The antibody fragment in this run covers a loop-rich face of a bacterial MIP18 family-like domain-containing protein, where acidic side chains lie beside aromatic rings and exposed backbone. All structures here are computational models, and the binding outcomes are predicted from them, not measured.

Target sequence: MKQFVPLKLDDSENHEKPVQQELPPSDAPVVDRIIANIKTVYDPEIPVDIFSLGLIYSVRFYEETKKAEVVMTLTSPGCFAAGMIPGQVEQKVLEVPEVETVHVELTFDPPWDKSMMSEAAKLELGFW

Starting antibody: VH: QVQLQQSGTELKKPGASVKISCKATGYTSTVIIIEWIKQRPGHGLEWIGEILLQTGQANYNENFKGKATFTANTSSNTVYMQLSSLTSEDSAVYYCARRRRFKGLAYWGQGTLVTVSA VL: DIVMTQSQKFMSTSVGDRVSVTCKASQNVDDFLAWYQEKPGQSPKTLIYSASYRQSGVPDRFTGSASGTDFTLTITNVQSEDLAEYFCQQDYEYPFTFGGGTKLEIK

A model of the two together, with the target as the first chain:
């Protein structure tokens, strides 16, 4: 019944490097640049970016309307992040020049679980 | 070592209010979430709510809205719970405890006994 | 609200035994489940978090497990110092409710 799964990081290369991500070139696809900006958003309780936590289910950009749509979740419904993170995502997505409007949908269907984190995030948080 | 120190025992009359403190020491984190728990004999543990010390933002159990109010003083790493319009049903031990994401209530205060009697 | 049910309020056992304390959630809480131990005259302390992870300093004779919404705290080789009340709590969805508690007595 669940129609969403987390977008996956490319984890083929796990060299010790700064958590800070490199911005893609300005001519990269709009969706890739949206995702790069989303990766700069961190959970207030967890020192891991929200993309590595597996909180982003879907990112779409509609060329005709210049609208971005982001479907996301949180680690559980009971958290302080619910009042902060969706707005931060909206703000970061709007920083992409081609994006004129954004809709961020918060859903718990499917519910998040720890398997949705990147392998690096699992190691950082002590979940193997 | 992380420690939570609560204020001492309170004896109150019905209709009064009480303010309990919980001071966090030994922390290096910029995020401190303190939960408040009520324990009465025969009623187990009840979650009252929680407060994010750094912002003062709180979430309350509906059963305690209007009864409990949380505040925070970030300069002293102290949170407070005020209980209003006390009745004998408010006689309990009240704990503060630090919640950590994925780790439950990792650290507990020593408890504060509140006794409400005529 | 999510109701956490500990169906046995009292249990009696002997040193060296194996005992299981159960907790059932009224709906899915994933693994957002903790077990607390409250010894007489002491504040509660955390034994298990995330359903199955042992808090630092807790003996390995305490284990947590889950099957769907059924959660179990198992104590093997019970010791006299295990005399306590045991509580489960979910922290998946507000309000973060506790089970009613299980008092373990040691003969």
């Amino acid at each position: 019944m669940k129609q969403f799964v987390p977008l996956k990081l490319d984890d083929s290369e796990n060299h010790e490097k700064p958590v800070q991500q490199e911005l893609p070139p300005s001519d990269a696809p709009v969706v890739d640049r949206i995702i790069a900006n989303i990766k700069t958003v961190y959970d207030p309780e967890i020192p891991v970016d929200i993309f590595s936590l597996g909180l982003i289910y879907s990112v779409r950009f509609y060329e005709e309307t210049k609208k971005a749509e982001v479907v996301m979740t949180l680690t559980s419904p009971g958290c302080f992040a619910a009042g902060m993170i969706p707005g931060q995502v909206e703000q970061k997505v709007l920083e992409v020049p081609e994006v004129e409007t954004v809709h961020v949908e918060l859903t718990f269907d499917p519910p998040w679980d720890k398997s949705m984190m990147s392998e690096a995030a699992k190691l950082e948080l002590g979940f193997w | 070592q992380v420690q939570l120190q609560q204020s001492g025992t309170e004896l109150k009359k019905p209709g009064a209010s009480v303010k309990i403190s919980c001071k966090a020491t030994g922390y290096t984190s910029t995020v401190i979430i303190i939960e408040w728990i009520k324990q009465r004999p025969g009623h187990g543990l009840e979650w009252i709510g929680e407060i994010l010390l750094q912002t003062g933002q709180a979430n309350y159990n509906e059963n305690f809205k209007g009864k409990a109010t949380f505040t925070a003083n970030t300069s002293s790493n102290t949170v407070y719970m005020q209980l209003s319009s006390l009745t004998s049903e408010d006689s309990a031990v009240y704990y503060c405890a630090r919640r950590r994401r994925f780790k439950g209530l990792a650290y507990w205060g020593q408890g504060t006994l509140v006794t409400v009697s005529a | 609200d999510i109701v956490m049910t500990q169906s046995q309020k009292f249990m009696s056992t002997s040193v060296g035994d194996r005992v299981s304390v159960t907790c059932k959630a009224s709906q899915n809480v994933d693994d957002f489940l903790a077990w607390y131990q409250e010894k007489p005259g002491q504040s509660p302390k955390t034994l298990i978090y995330s359903a199955s992870y042992r808090q630092s300093g807790v003996p390995d004779r305490f284990t947590g497990s889950a099957s769907g919404t059924d959660f179990t705290l198992t104590i093997t080789n019970v010791q006299s110092e295990d005399l306590a009340e045991y509580f489960c709590q979910q922290d998946y969805e507000y309000p973060f409710t506790f089970g009613g508690g299980t008092k373990l007595e040691i003969k």

Numbering is sequential along each chain. Antibody residues are marked heavy or light; all others belong to the target. Each design is compared with the parent, the best design so far.

## Two heavy loops and CDR-L1

What do heavy Val31→Thr + heavy Leu52→Ser + light Asp30→Arg do? The modelled interface improves, making this the new parent. Heavy Val31 lay against Glu45, whereas threonine hydrogen bonds to the Pro44 backbone through both its hydroxyl and its main chain. Heavy Ser52 still touches Phe80. Light Asp30 only grazed Trp112 and Asp113, while arginine reaches Pro111. Removing a negative charge near Asp113 may help, but no mutation can be credited alone.

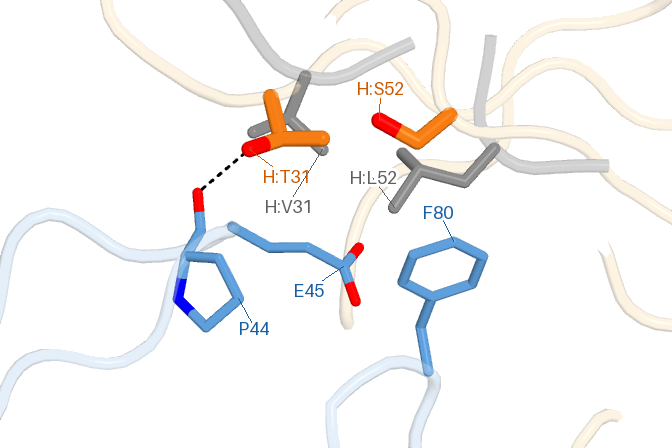
Heavy Val31→Thr + heavy Leu52→Ser near Pro44, Glu45 and Phe80, with old side chains gray, new ones orange and target residues blue. In every panel, a dashed line is a polar contact in that particular model; some don't hold up in repeat predictions, and the text doesn't count them.

## One positive charge for another

Does heavy Arg101→Lys matter? Computed binding goes up, and the lysine is carried forward. Like arginine, it forms salt bridges with Asp43 and Glu45, hydrogen bonds to Thr75 and touches Ile46. It also nestles against Asp43 and Thr75, suggesting that the slimmer side chain fits this acidic site better.

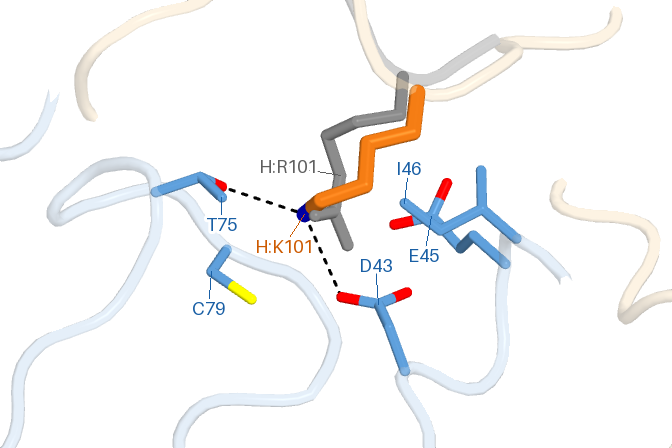
Heavy Arg101→Lys among Asp43, Glu45, Ile46 and Thr75.

## Both CDR3 loops

How about heavy Arg99→Ala + light Tyr92→Trp? The modelled interface deteriorates sharply, so the parent stays. Light Trp92 preserves tyrosine's contacts along Ser76, Pro77 and Gly78. Alanine, however, cannot replace heavy Arg99's salt bridge with Glu45, which makes that loss the likelier cause.

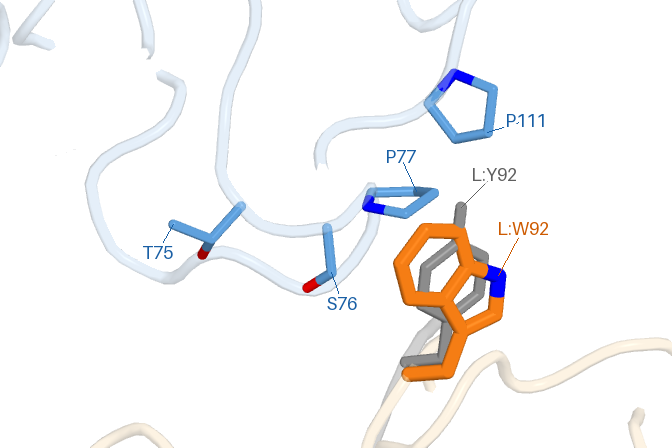
Light Tyr92→Trp beside Ser76 and Pro77.

## Replacing two hydroxyls

What follows from heavy Thr30→Val + light Ser50→Phe? The pair is predicted to boost binding, and both mutations join the parent. Heavy Val30 gives up threonine's hydrogen bond to the Glu45 backbone but still rests against Glu45 and Ile46. Light Phe50 trades serine's hydrogen bond to Lys114 for packing against Trp112 and Lys114, while heavy Phe102 exchanges contact with Lys114 for Leu125. The added nonpolar contact plausibly outweighs the lost hydrogen bonds.

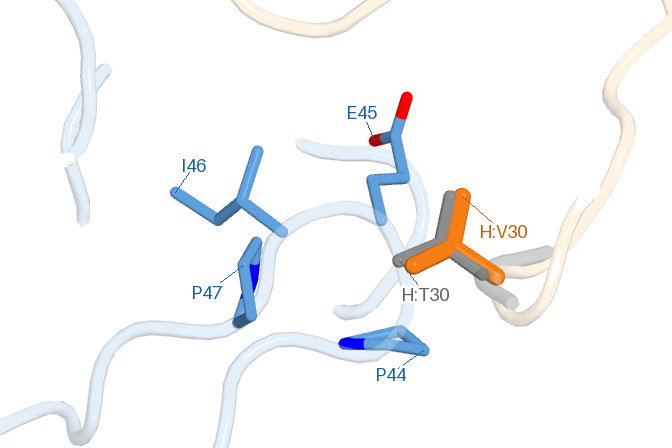
Heavy Thr30→Val next to Glu45 and Ile46.

## Tryptophans in CDR-H2

Is there room for heavy Ser52→Trp + heavy Asn59→Trp? Computed binding goes down, and neither is kept. Heavy Trp52 reaches beyond Phe80 to Pro44 and Glu45, while heavy Trp59, like asparagine, only brushes Phe80. The antibody shifts, costing heavy Thr31 its main-chain hydrogen bond with Pro44 and heavy Val30 its contact with Glu45. The bulk seems to displace useful neighbours.

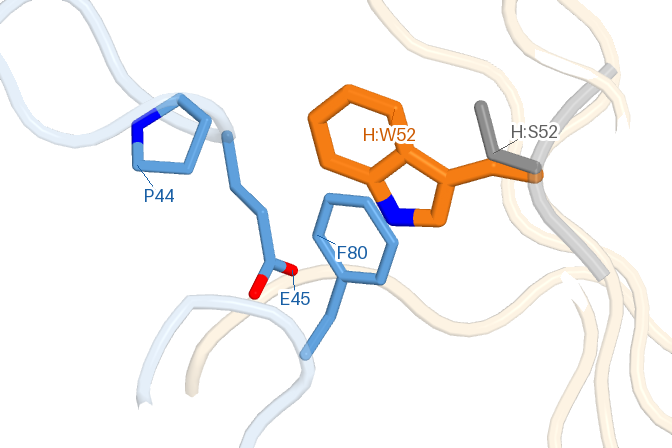
Heavy Ser52→Trp near Pro44, Glu45 and Phe80.

## Aliphatic side chains in the light chain

What happens with light Phe32→Val + light Tyr92→Leu + light Glu93→Ile? They are predicted to diminish binding greatly and are dropped. The model cannot place this antibody reliably, leaving its new contacts unknown. In the parent, light Phe32 covers Thr75, Ser76 and Trp112, light Tyr92 lies along Ser76 and Pro77, and light Glu93 contributes little. Losing both rings may remove too much support.

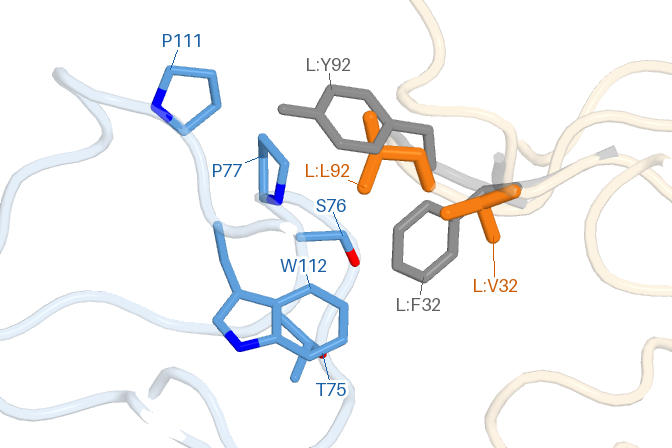
Light Tyr92→Leu + light Phe32→Val, overlaid on the parent's pose near Ser76, Pro77 and Trp112.

## A ring added, a ring removed

Where do heavy Ser52→Phe + heavy Phe102→Met lead? Computed binding goes down steeply, and the parent stands. Heavy Met102 keeps Trp112 and gains Phe127, but loses the ring's contacts with Thr75 and Leu125. Heavy Phe52 touches Phe80 as serine did, yet heavy Ile33 and heavy Glu50 lose touch with it. Crowding, a poorer hydrophobic fit or both could be responsible.

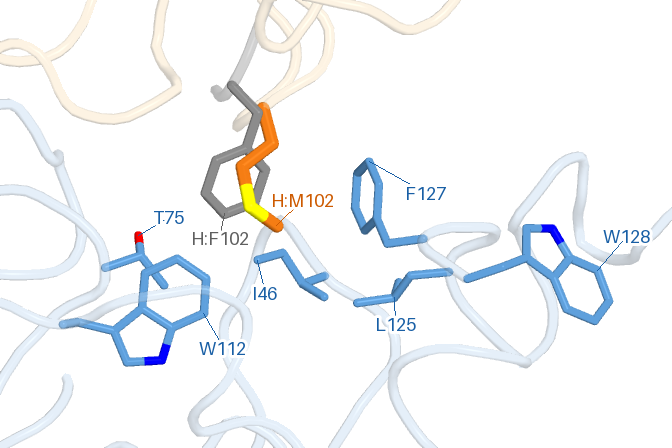
Heavy Phe102→Met among Thr75, Trp112, Leu125 and Phe127.

## A trio of tyrosines

How do heavy Asn59→Tyr + light Arg30→Tyr + light Phe32→Tyr fare? The modelled interface deteriorates, so they are set aside. Heavy Tyr59 gains packing and a hydrogen bond to the Phe80 backbone. Light Tyr32 bonds to the Thr75 backbone but leaves Trp112, and light Tyr30 keeps Pro111 without arginine's salt bridge to Asp113. The new hydrogen bonds apparently fail to cover those losses.

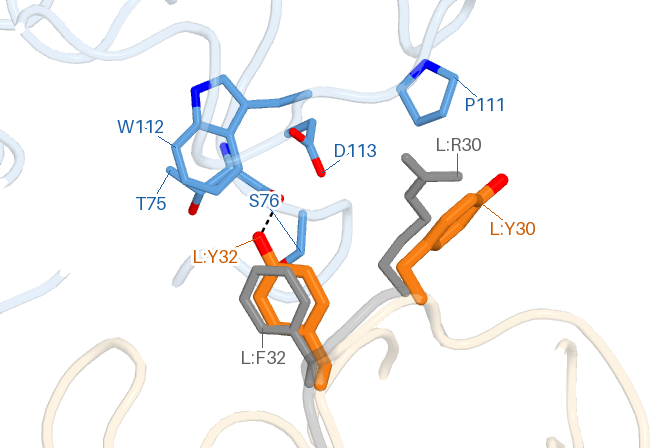
Light Phe32→Tyr + light Arg30→Tyr near Thr75, Pro111, Trp112 and Asp113.

## Smaller side chains in both chains

What comes of heavy Ile33→Val + light Phe32→Pro + light Tyr53→Val? Computed binding goes down a long way, and none is retained. Heavy Val33 still reaches Phe80 but no longer Glu45. Light Pro32 and light Val53 make no lasting contact, where the rings had covered Thr75, Ser76, Trp112 and Phe127. These side chains are probably too short to span the gap.

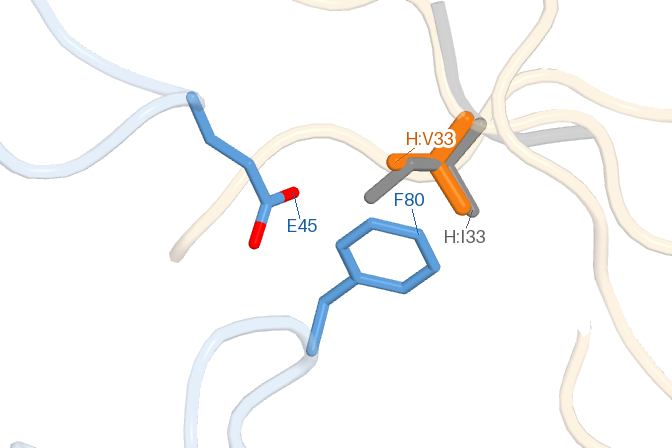
Heavy Ile33→Val beside Glu45 and Phe80.

## An amide in CDR-H3

What does heavy Lys101→Gln do alone? It is predicted to diminish binding severely, so lysine stays. Glutamine keeps the hydrogen bond to Thr75 and the packing against Glu45 and Ile46, but loses the salt bridge to Asp43 and the main-chain hydrogen bond to Glu45. With nothing else mutated, this is the clearest sign that the site needs positive charge.

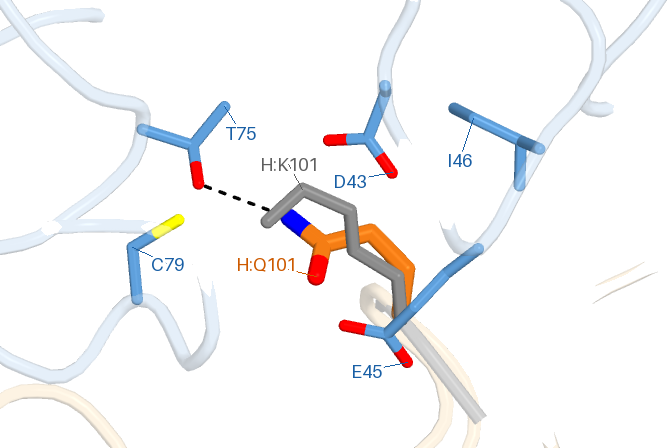
Heavy Lys101→Gln among Asp43, Glu45, Ile46 and Thr75.

## From charged to hydrophobic

And heavy Glu50→Leu + heavy Lys101→Phe? The modelled interface deteriorates greatly, leaving the parent in place. Heavy Leu50 touches Phe80, as glutamate did. Heavy Phe101 meets Ile46 and Thr75 but abandons Asp43 and Glu45. As with glutamine, the missing charge is the likely problem.

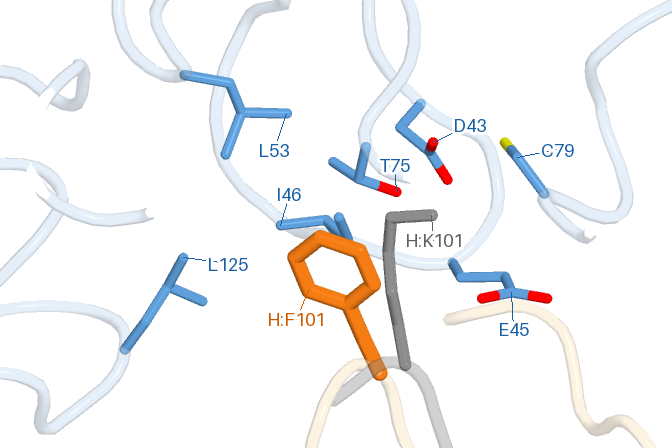
Heavy Lys101→Phe near Asp43, Glu45, Ile46 and Thr75.

## Polar changes in the light chain

What is the effect of light Phe50→Tyr + light Tyr92→Asp + light Tyr94→Thr? Computed binding goes down markedly, and the set is discarded. Light Tyr50 hydrogen bonds to the Lys114 backbone and swaps Trp112 for Phe127. Light Asp92 and light Thr94 merely skim the Ser76–Gly78 stretch that the tyrosines covered, and light Arg30 loses its salt bridge to Asp113. Uncovering that stretch probably does much of the damage.

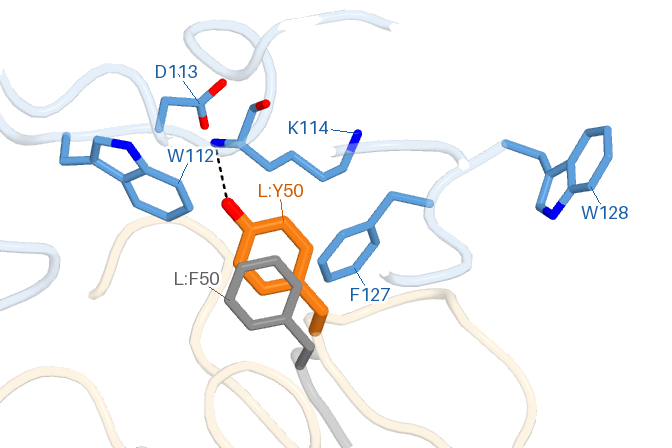
Light Phe50→Tyr near Trp112, Lys114 and Phe127.

## The edge of CDR-L3

Does light Glu93→Tyr make a difference? Computed binding is essentially unchanged, and the parent is kept. Tyrosine settles against Pro77, which glutamate only grazed. Meanwhile, light Asp31 loses its salt bridge to Lys114 and light Tyr92 its main-chain hydrogen bond to Ser76, so gains and losses may cancel.

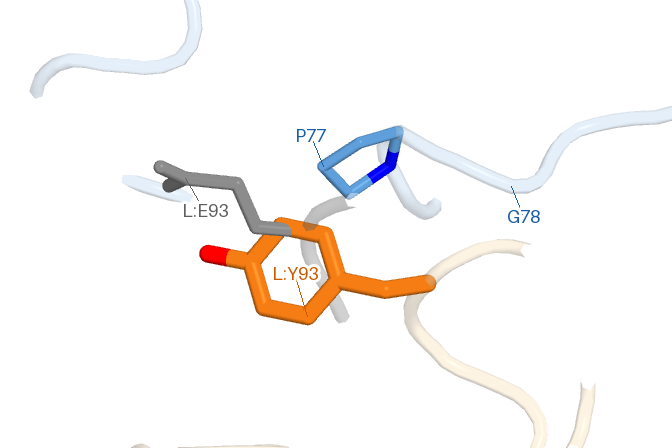
Light Glu93→Tyr beside Pro77 and Gly78.

## From charged to aromatic

How does the antibody take heavy Lys101→Tyr + light Asp31→Trp? The pair is predicted to diminish binding drastically and goes no further. No dependable binding arrangement emerges, so new contacts cannot explain the result. The mutations do remove the parent's salt-bridge partners for Asp43 and Lys114, and the outcome fits the other uncharged replacements at heavy 101.

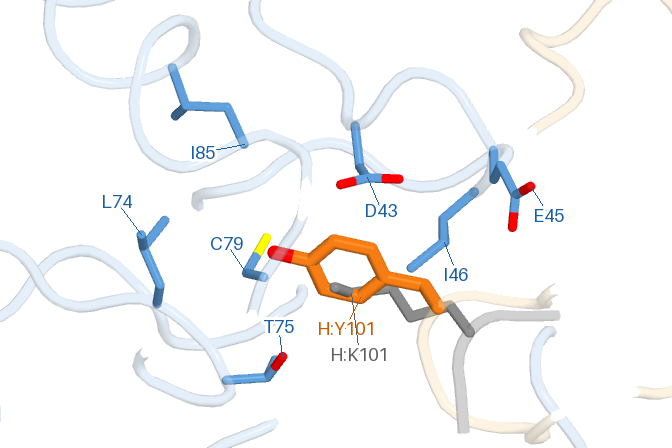
Heavy Lys101→Tyr near Asp43, Glu45 and Thr75.

## Around Trp112

What about heavy Phe102→Tyr + light Asp31→Tyr + light Phe32→Val? The modelled interface deteriorates severely, and the parent remains. The antibody's placement is too uncertain to read contacts from. Both phenylalanines had touched Thr75 and Trp112, and light Asp31 had paired with Lys114. Disturbing them together may undermine this patch, though their separate effects are unknown.

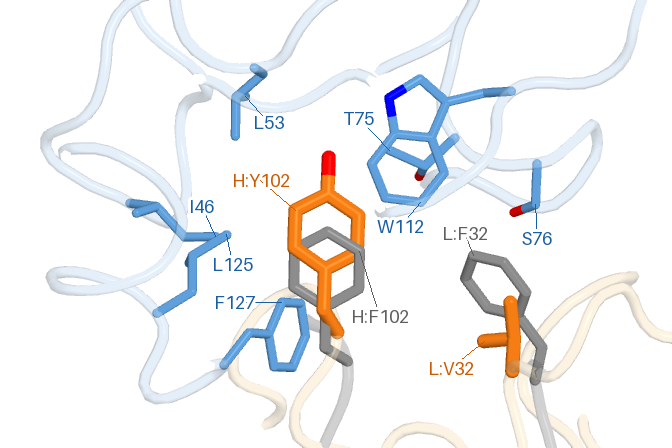
Heavy Phe102→Tyr + light Phe32→Val near Thr75, Trp112 and Leu125.

## What this target wants

The best design overall combines heavy Thr30→Val + heavy Val31→Thr + heavy Leu52→Ser + heavy Arg101→Lys + light Asp30→Arg + light Ser50→Phe. Its computed binding is far above that of the start, and its interface is modelled with confidence.

Final antibody: VH: QVQLQQSGTELKKPGASVKISCKATGYTSVTIIIEWIKQRPGHGLEWIGEISLQTGQANYNENFKGKATFTANTSSNTVYMQLSSLTSEDSAVYYCARRRKFKGLAYWGQGTLVTVSA VL: DIVMTQSQKFMSTSVGDRVSVTCKASQNVRDFLAWYQEKPGQSPKTLIYFASYRQSGVPDRFTGSASGTDFTLTITNVQSEDLAEYFCQQDYEYPFTFGGGTKLEIK

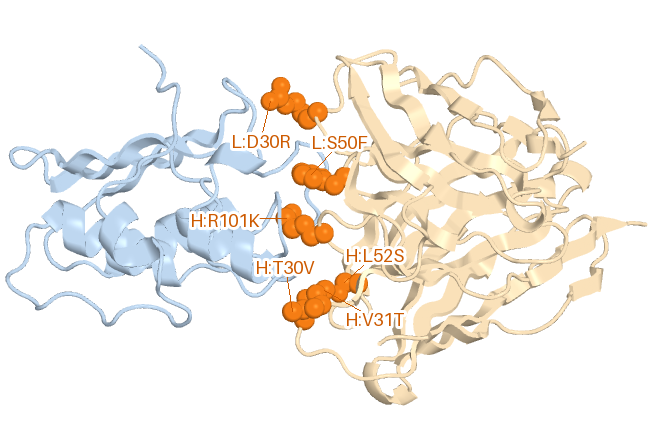
The final complex, with the target pale blue, the antibody pale orange and side chains that differ from the start as orange spheres.

Above all, the predictions favor positive charge facing Asp43 and Glu45: lysine at heavy 101, supported by arginine at heavy 99. Only heavy 101 and the apparently tolerant light 93 were mutated alone, so other preferences are inferred from combinations.

The models favor phenylalanines at heavy 102, light 32 and light 50 around Trp112, and tyrosines at light 92 and 94 along Ser76–Gly78. Light Arg30 and light Asp31 complement Asp113 and Lys114. Near Pro44–Ile46 and Phe80, modest side chains fare best: valine at heavy 30, a hydrogen-bonding threonine at heavy 31, isoleucine at heavy 33 and serine at heavy 52.

The predictions argue against neutralizing heavy 101, putting large rings at heavy 52 or shrinking the light chain's contacting aromatics, even when new hydrogen bonds appear elsewhere.